Side-chain swaps in an antibody Fv modelled against an archaeal chorismate mutase

The target is chorismate mutase from a Theionarchaea archaeon, with the sequence: MTLKELREKIDEIDRQLLLLLEQRMVVVDDVRRIKHEQGLPIEDPEREKKVKNKKSSVLSPSDIEQIFDVIMSIAKHRQQEGL

The starting Fv, numbered sequentially along each chain, is: VH: EVQLVESGGGLVQPGGSLRLSCAASGFTVSKHHIHWVRQAPGKGLEWVAYILSLLDQISYADSVKGRFTISADTSKNTAYLQMNSLRAEDTAVYYCARPDSDSPDPLIFAYWGQGTLVTVSS VL: DIQMTQSPSSLSASVGDRVTITCRASQSVYRFLAWYQQKPGKAPKLLIYSASNLQSGVPSRFSGSRSGTDFTLTISSLQPEDFATYYCQQHFILPPTFGQGTKVEIK

Here is the predicted structure of the unmutated complex.
């Protein structure tokens, strides 16, 4: 397997990751809208703990926490800007 | 020029088998999602399966799972749909399709073949 | 599976008319909806993806919009080559699912 072939695999994996993040963002936008309609708090620390408490055969718990911290931070920022 | 050409359709009895081919030109079949989409006469479109050989990804519609097998042969630049245990409701024109290289997701079908007719009838 | 329901099933129109076709999803597909055109004996042709993005090479008289789970395909000024059947398709989750089609016929 050549370096070019490995980079092609990574490029396609990255394309799929971006699509999943986009889908996650639009679902989270819906969650915020429903919470507003129902008068529920925007922040949910217990939910955030559950999201970050995942397991992987490759990624460490610290890696997972850092990744989802960034994902959740971007999602919150988008909601504040009205995107 | 991206082209997809289906072949292998025909008349087959219920319970029979048939293999469809999707010959690709203008791109490398193993590097793209290749889908099968079917259309029963006078009816709408139904997604059947896809393969992405680059990442060993395959998925099937529930209606064909266990009966149909999708595969690809990189040396022939061709995808295949092996159809076993055929039923009357499998009667359709079968298209192969793929997304654009720059498409935001693989479920947007930018290129289509012209289709091959499969008729399952006593 | 997400059901896609198109209306009307068919319509008659004249060259130059503004035509609208609607598609409703049984649950939210957000903006992940495509529109296809199909002529008799031919494969579908992609017109619009992600609700409102025009596919390369498609005339600008075609446009798409979304309101919640309702999606609209608009042809601003119908041309002779636009008489065809139109399908919507959600591309949010597997399996991708299609509407039953809307046939646009000459009046």

All structures here are predictions, and every binding outcome is computed from their interfaces rather than measured.

Under light-chain F32->Y, binding to the target is predicted to be better. In CDR-L1, F32 packs against target Q23. Tyrosine keeps that contact, extends it to target E22 and hydrogen-bonds to E22, plausibly because its hydroxyl suits a carboxylate at the edge of the ring. Heavy-chain P104 also gains a backbone hydrogen bond to target R15, so the benefit may not be wholly local. This mutant becomes the incumbent, the design on which further swaps are made.

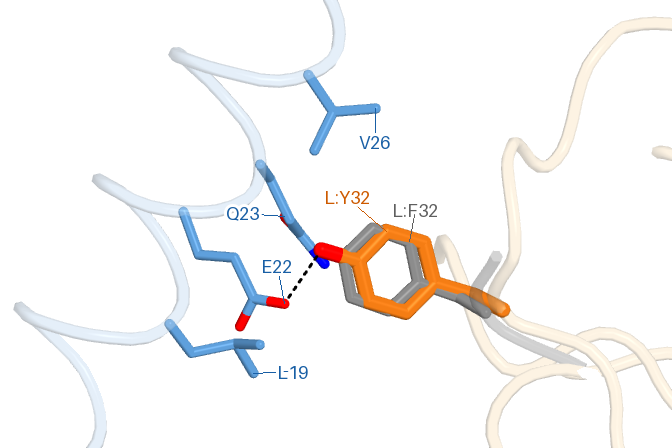
Light-chain F32->Y near target E22 and Q23, with the old side chain in gray, the new one in orange and target residues in blue. Each close-up shows one of several predicted models, with close polar atoms joined by dashes; a bond that most other predictions lack is treated as absent in the text.

What heavy-chain L54->Y with light-chain Y30->R produces is much weaker predicted binding. In the incumbent, L54 of CDR-H2 lies against target K9 and E12, its backbone hydrogen-bonded to K9, while Y30 covers target V26, V27 and D30 and hydrogen-bonds to D30. The mutant cannot be placed reliably. Arginine might pair with D30 but seems a poor cover for the valines, and tyrosine may crowd position 54. Both swaps are dropped.

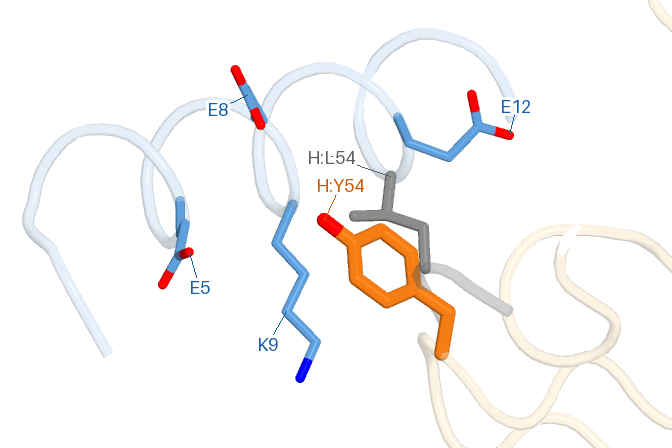
Heavy-chain L54->Y near target E8, K9 and E12.

Taken on its own, light-chain Y32->E appears to disfavor predicted binding strongly. The ring that rests on target E22 and Q23 is lost, along with its hydrogen bond, and no dependable binding geometry emerges. Glutamate would bring a negative charge close to E22, so repulsion probably compounds the lost packing. Y32 stays.

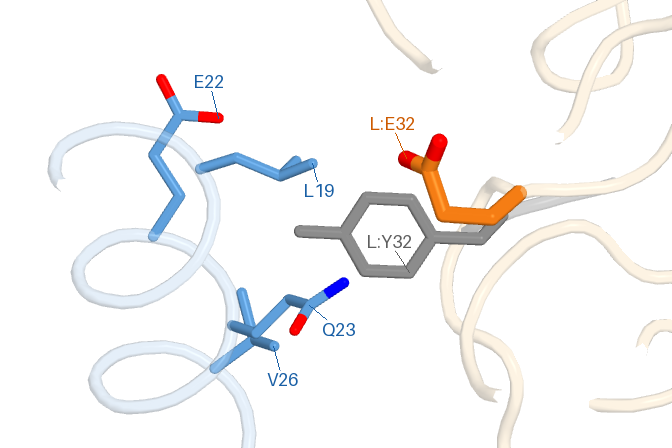
Light-chain Y32->E near target E22 and Q23.

Relative to the incumbent, heavy-chain P104->I with light-chain R31->Y makes the modelled interaction stronger. In CDR-H3, isoleucine retains proline's backbone hydrogen bond to target R15 and adds packing against R15, L18 and L19, a patch whose leucines suit an aliphatic side chain. Y31 trades arginine's salt bridge with target E22 for a hydrogen bond and reaches target V26. Added nonpolar contact may explain the gain, though either swap could supply it. Both are carried forward.

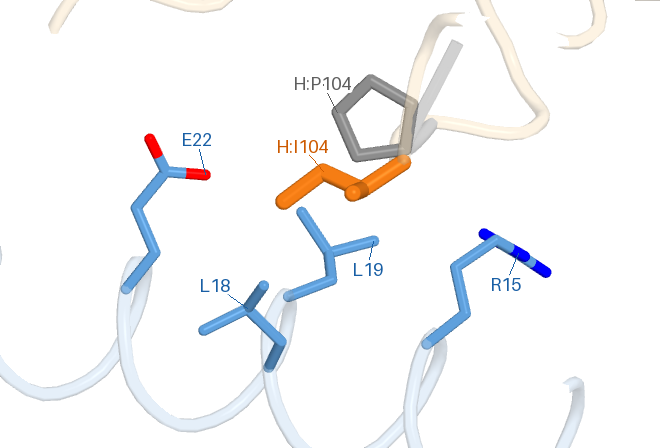
Heavy-chain P104->I near target R15, L18 and L19.

With heavy-chain L54->A and S103->W and light-chain F92->W, the predicted complex seems far more loosely bound. Alanine shortens the side chain lying on target K9 and E12. Tryptophans replace S103, which only grazes target R15, and F92 of CDR-L3, which packs against target Q23 and hydrogen-bonds to it through the backbone. The mutant's placement is too uncertain to distinguish lost packing from excess bulk, and it is discarded.

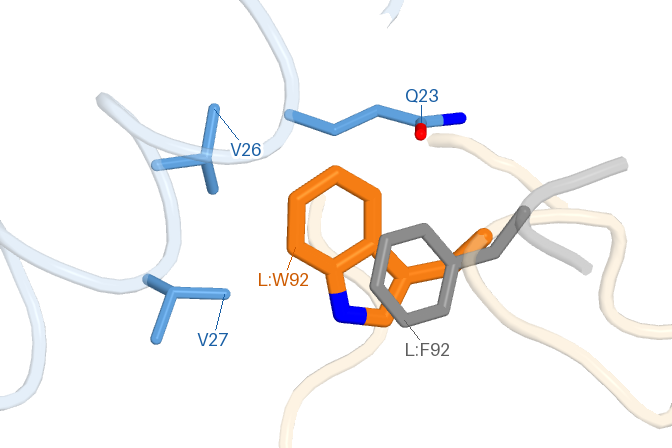
Light-chain F92->W near target Q23, V26 and V27.

Under heavy-chain P106->E with light-chain Y31->H and Y32->N, predicted binding is much worse. E106 forms a salt bridge with target R15, where proline only brushes R15 and L19. However, neither H31 nor N32 holds a persistent contact, so the tyrosines' hydrogen bonds to target E22 and their packing on E22, Q23 and V26 disappear. The new charge pair evidently does not compensate, and the incumbent stands.

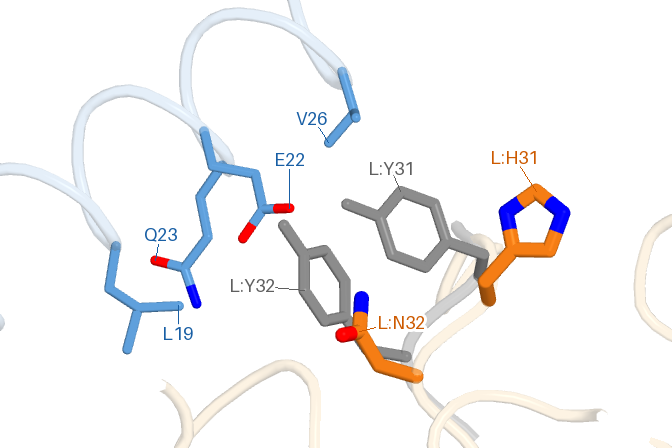
Light-chain Y31->H and Y32->N near target E22, Q23 and V26.

What light-chain Y30->R, Y31->W and Y32->F produce together is far weaker modelled binding. These swaps replace the whole row of CDR-L1 tyrosines that spans the target from E22 to D30, and the Fv finds no credible position. Y30->R is shared with an earlier mutant that fared similarly, which casts suspicion on it without isolating it. None is kept.

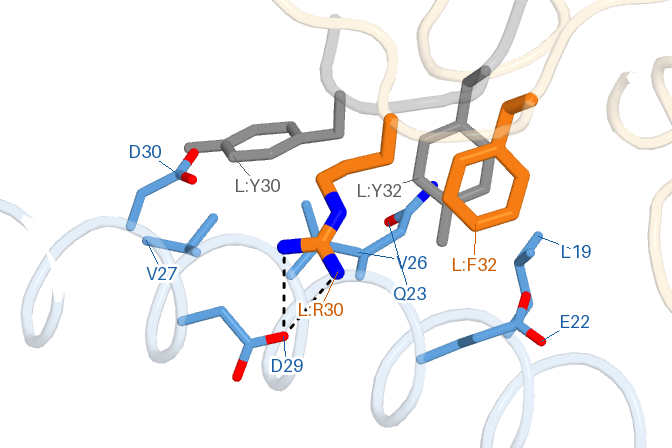
Light-chain Y30->R and Y32->F near target E22, Q23, V26, V27 and D30.

Taken together, heavy-chain P106->E and light-chain Y31->G and Y32->F appear roughly neutral for predicted binding. E106 again pairs with target R15, and heavy-chain D105 settles against target L19. G31 makes no lasting contact, while F32 loses the hydrogen bond to target E22 but still packs on E22 and Q23. Comparison with the H31 and N32 mutant suggests that the ring at 32 matters more than the side chain at 31, although the salt bridge may mask a loss. The incumbent is retained.

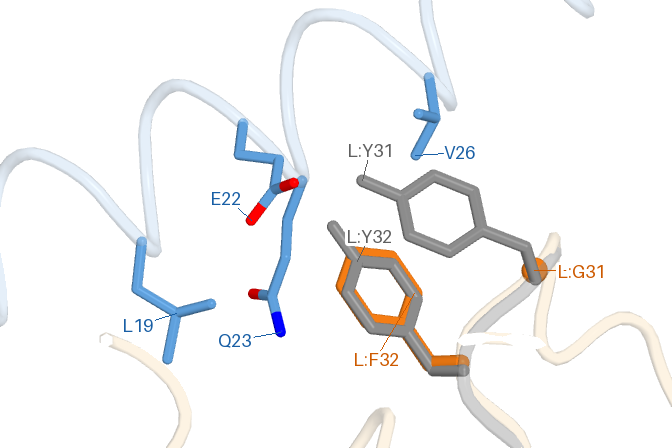
Light-chain Y31->G and Y32->F near target E22, Q23 and V26.

Relative to the incumbent, heavy-chain L52->I and I104->P with light-chain Y31->R make the predicted interaction weaker. I52 packs on target E12 just as leucine does. P104, however, merely skims target R15 and L19, giving up isoleucine's packing and backbone hydrogen bond, and R31 loses tyrosine's hold on target E22 and V26 without recovering its earlier salt bridge. The two reversions seem the likelier cause, and the mutant is set aside.

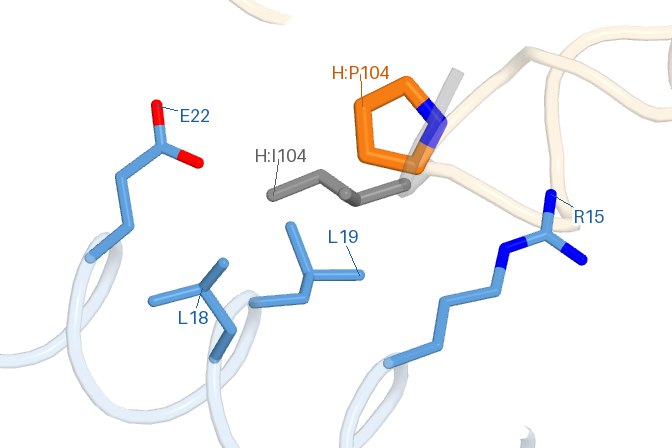
Heavy-chain I104->P near target R15, L18 and L19.

With heavy-chain I104->L and light-chain Y32->F, the modelled complex seems about as tightly bound. L104 retains only the contact with target L18. F32 keeps its packing on target E22 and Q23 without the hydrogen bond, and light-chain Y31 now packs on E22 too. Preserving an aliphatic group at 104 and a ring at 32 apparently suffices here, so the hydroxyl at 32 looks dispensable in this setting. Neither swap is adopted.

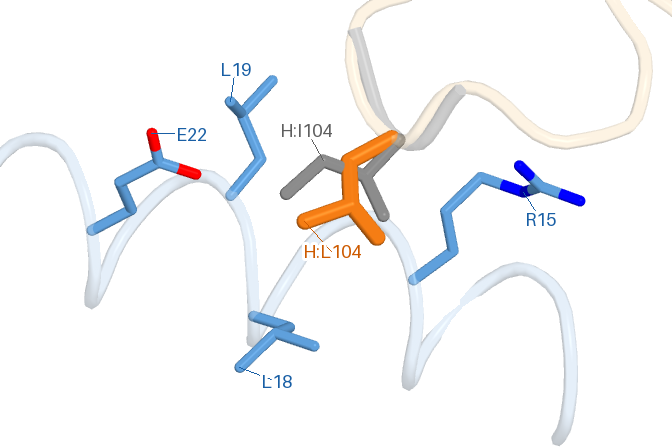
Heavy-chain I104->L near target R15, L18 and L19.

Under heavy-chain L52->K with light-chain Y30->F, binding is expected to be much worse. L52 packs against target E12, and although lysine could in principle pair with that glutamate, the complex is not predicted with any assurance. Partly burying a charge may be costly, or the hydroxyl of Y30 may matter beside target D30, even though phenylalanine could still cover V26 and V27. Both are dropped.

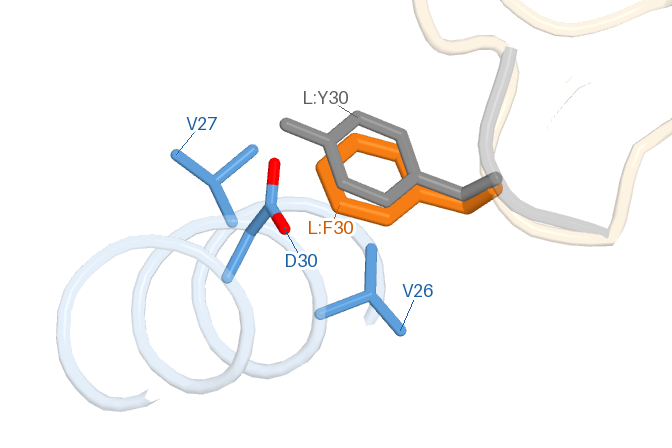
Light-chain Y30->F near target V26, V27 and D30, with the mutant laid onto the earlier design's pose.

What heavy-chain D105->G with light-chain F92->Y produces is far weaker computed binding. Y92 reproduces phenylalanine's contacts with target Q23, and G105 loses only light touches on target R15 and L19. Elsewhere, heavy-chain P106 gains packing on L19, but heavy-chain I104 no longer packs on R15 or L18, nor light-chain Y32 on target E22. Glycine may loosen CDR-H3, or the added hydroxyl may shift the fit. The incumbent remains.

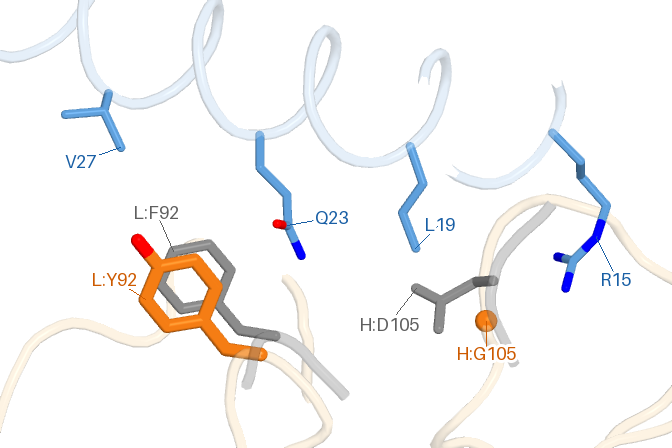
Heavy-chain D105->G and light-chain F92->Y near target R15, L19 and Q23.

As a pair, heavy-chain S101->E and light-chain I93->N appear to leave predicted binding about the same. Neither original residue engages the target consistently. E101 only just reaches target R15, N93 stays out of contact, and heavy-chain D105 gains packing on target L19. Both positions seem peripheral, and the swaps are not carried forward.

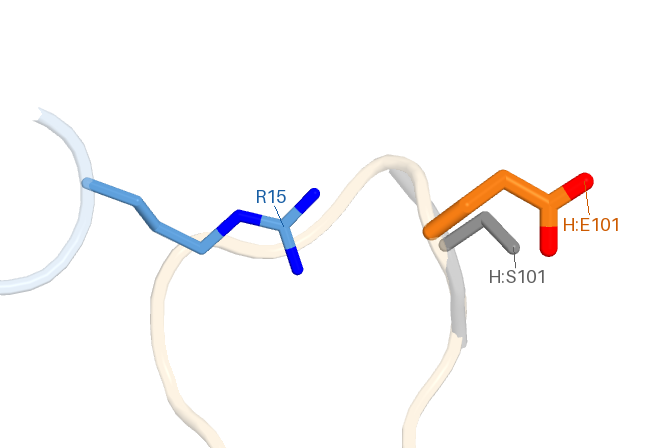
Heavy-chain S101->E near target R15.

Relative to the incumbent, heavy-chain I104->H and D105->N with light-chain Y31->R make the modelled interaction much weaker. No trustworthy arrangement of the complex results. Histidine puts a polar ring where isoleucine meets target R15, L18 and L19, and arginine displaces the tyrosine on target E22 and V26. These seem likelier culprits than the change at the lightly engaged 105, but none is isolated. The mutant is discarded.

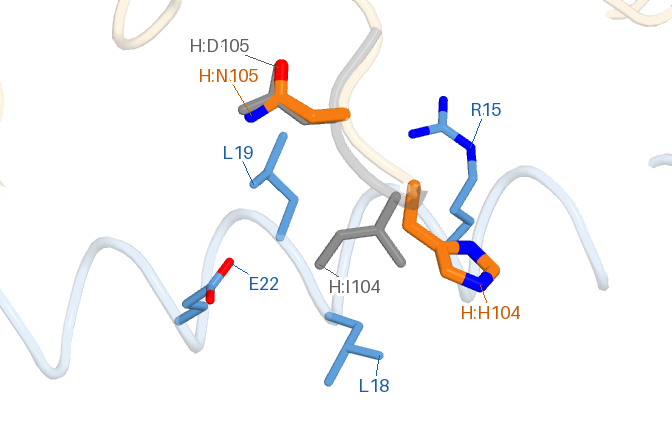
Heavy-chain I104->H and D105->N near target R15, L18 and L19, with the mutant laid onto the earlier design's pose.

With heavy-chain Q57->S and light-chain Y30->V and Y32->R, the predicted complex seems far more loosely bound. Serine is probably too short to keep glutamine's hydrogen bond to target Q16, and valine offers less cover for target V26, V27 and D30. Arginine complements target E22 in charge but removes the ring at 32. The docking is too uncertain to show new contacts, and all three are dropped.

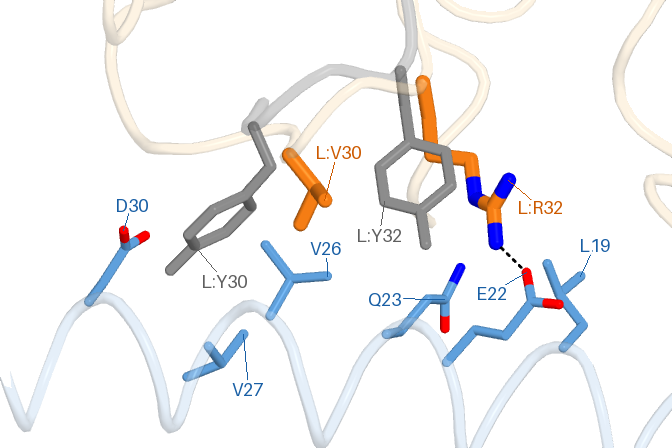
Light-chain Y30->V and Y32->R near target E22, Q23, V26, V27 and D30.

Under heavy-chain L55->F, predicted binding is much worse. Phenylalanine packs on target K9, E12 and I13, the same residues as leucine, and heavy-chain P106 even gains packing on target L19. The contacts do not explain the loss, though a larger, flat ring may fit this part of the helix less well. L55 stays.

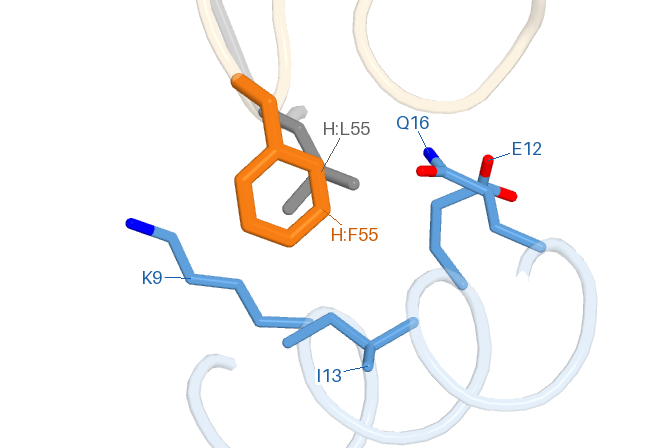
Heavy-chain L55->F near target K9, E12 and I13.

What heavy-chain P106->I produces is weaker modelled binding. Proline lightly touches target R15 and L19, whereas isoleucine brushes only R15, and light-chain Y31 loses its packing on target V26. Isoleucine may alter the loop's shape without offering the salt bridge that glutamate forms here. Proline is retained.

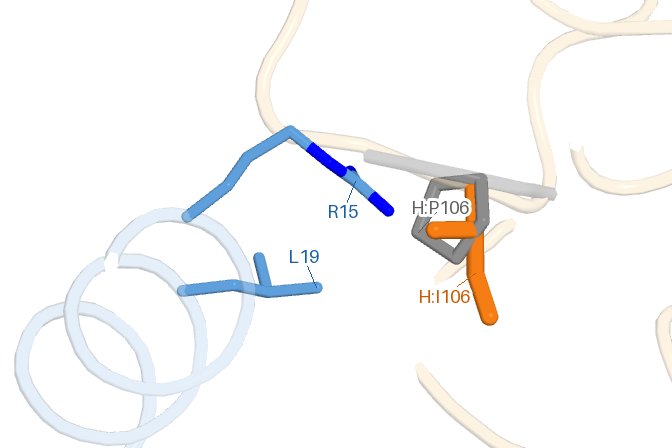
Heavy-chain P106->I near target R15 and L19.

Taken together, heavy-chain H33->T, D105->N and L107->R appear to favor predicted binding. In CDR-H1, H33 grazes target E12, R15 and Q16, and the smaller threonine grazes only R15. N105 packs on target L19, which aspartate only skims, while R107 comes within light contact of L19 and Q23, where leucine has no regular partner. Heavy-chain P106 now packs on R15. A neutral amide may sit more easily against L19, and the added net positive charge may suit nearby target glutamates, but no swap can be credited alone. All three are kept.

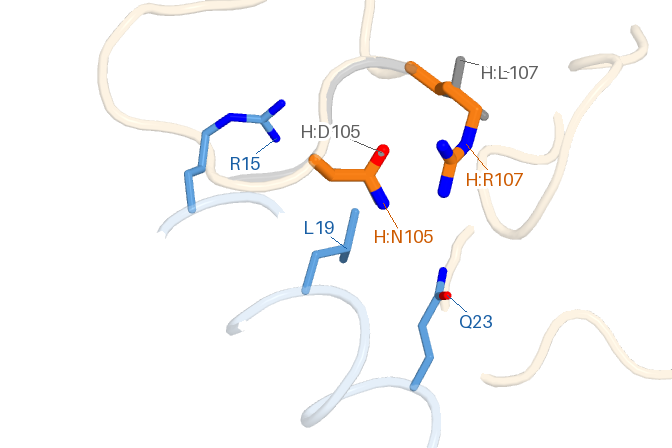
Heavy-chain D105->N and L107->R near target R15, L19 and Q23.

This mutant is the best design overall, carrying heavy-chain H33->T, P104->I, D105->N and L107->R and light-chain R31->Y and F32->Y. It is predicted to bind far better than the starting Fv, with moderate confidence in the interface. Its sequence is: VH: EVQLVESGGGLVQPGGSLRLSCAASGFTVSKHTIHWVRQAPGKGLEWVAYILSLLDQISYADSVKGRFTISADTSKNTAYLQMNSLRAEDTAVYYCARPDSDSINPRIFAYWGQGTLVTVSS VL: DIQMTQSPSSLSASVGDRVTITCRASQSVYYYLAWYQQKPGKAPKLLIYSASNLQSGVPSRFSGSRSGTDFTLTISSLQPEDFATYYCQQHFILPPTFGQGTKVEIK

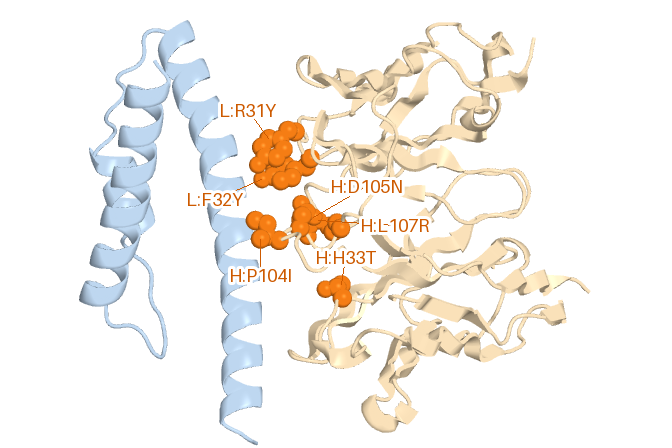
The final complex, with the target in pale blue, the Fv in pale orange and side chains that differ from the start as orange spheres.

The predictions favor a binder that follows the helical target surface from E8 to D30. At one end, heavy-chain K31 pairs with target E8, leucines at heavy-chain 52, 54 and 55 cover target K9, E12 and I13, and heavy-chain Q57 hydrogen-bonds to target Q16. In the middle, target R15, L18 and L19 suit isoleucine, or possibly leucine, at heavy-chain 104, followed by N105 and P106. At the other end, the models favor aromatic side chains: light-chain Y30 over target V26, V27 and D30, tyrosine or phenylalanine at light-chain 32 over target E22 and Q23, and light-chain F92 on Q23. Light-chain Y31 adds contact with E22 and V26 but seems more replaceable.

The clearest swaps to avoid, each unfavorable alone in the predictions, are glutamate at light-chain 32, phenylalanine at heavy-chain 55 and isoleucine at heavy-chain 106. Replacing light-chain Y30 or F92 or heavy-chain L54 also looks risky, though the evidence comes only from combined swaps. Across this charged surface, the models generally favor keeping well-fitted aliphatic and aromatic packing over trading it for a possible salt bridge.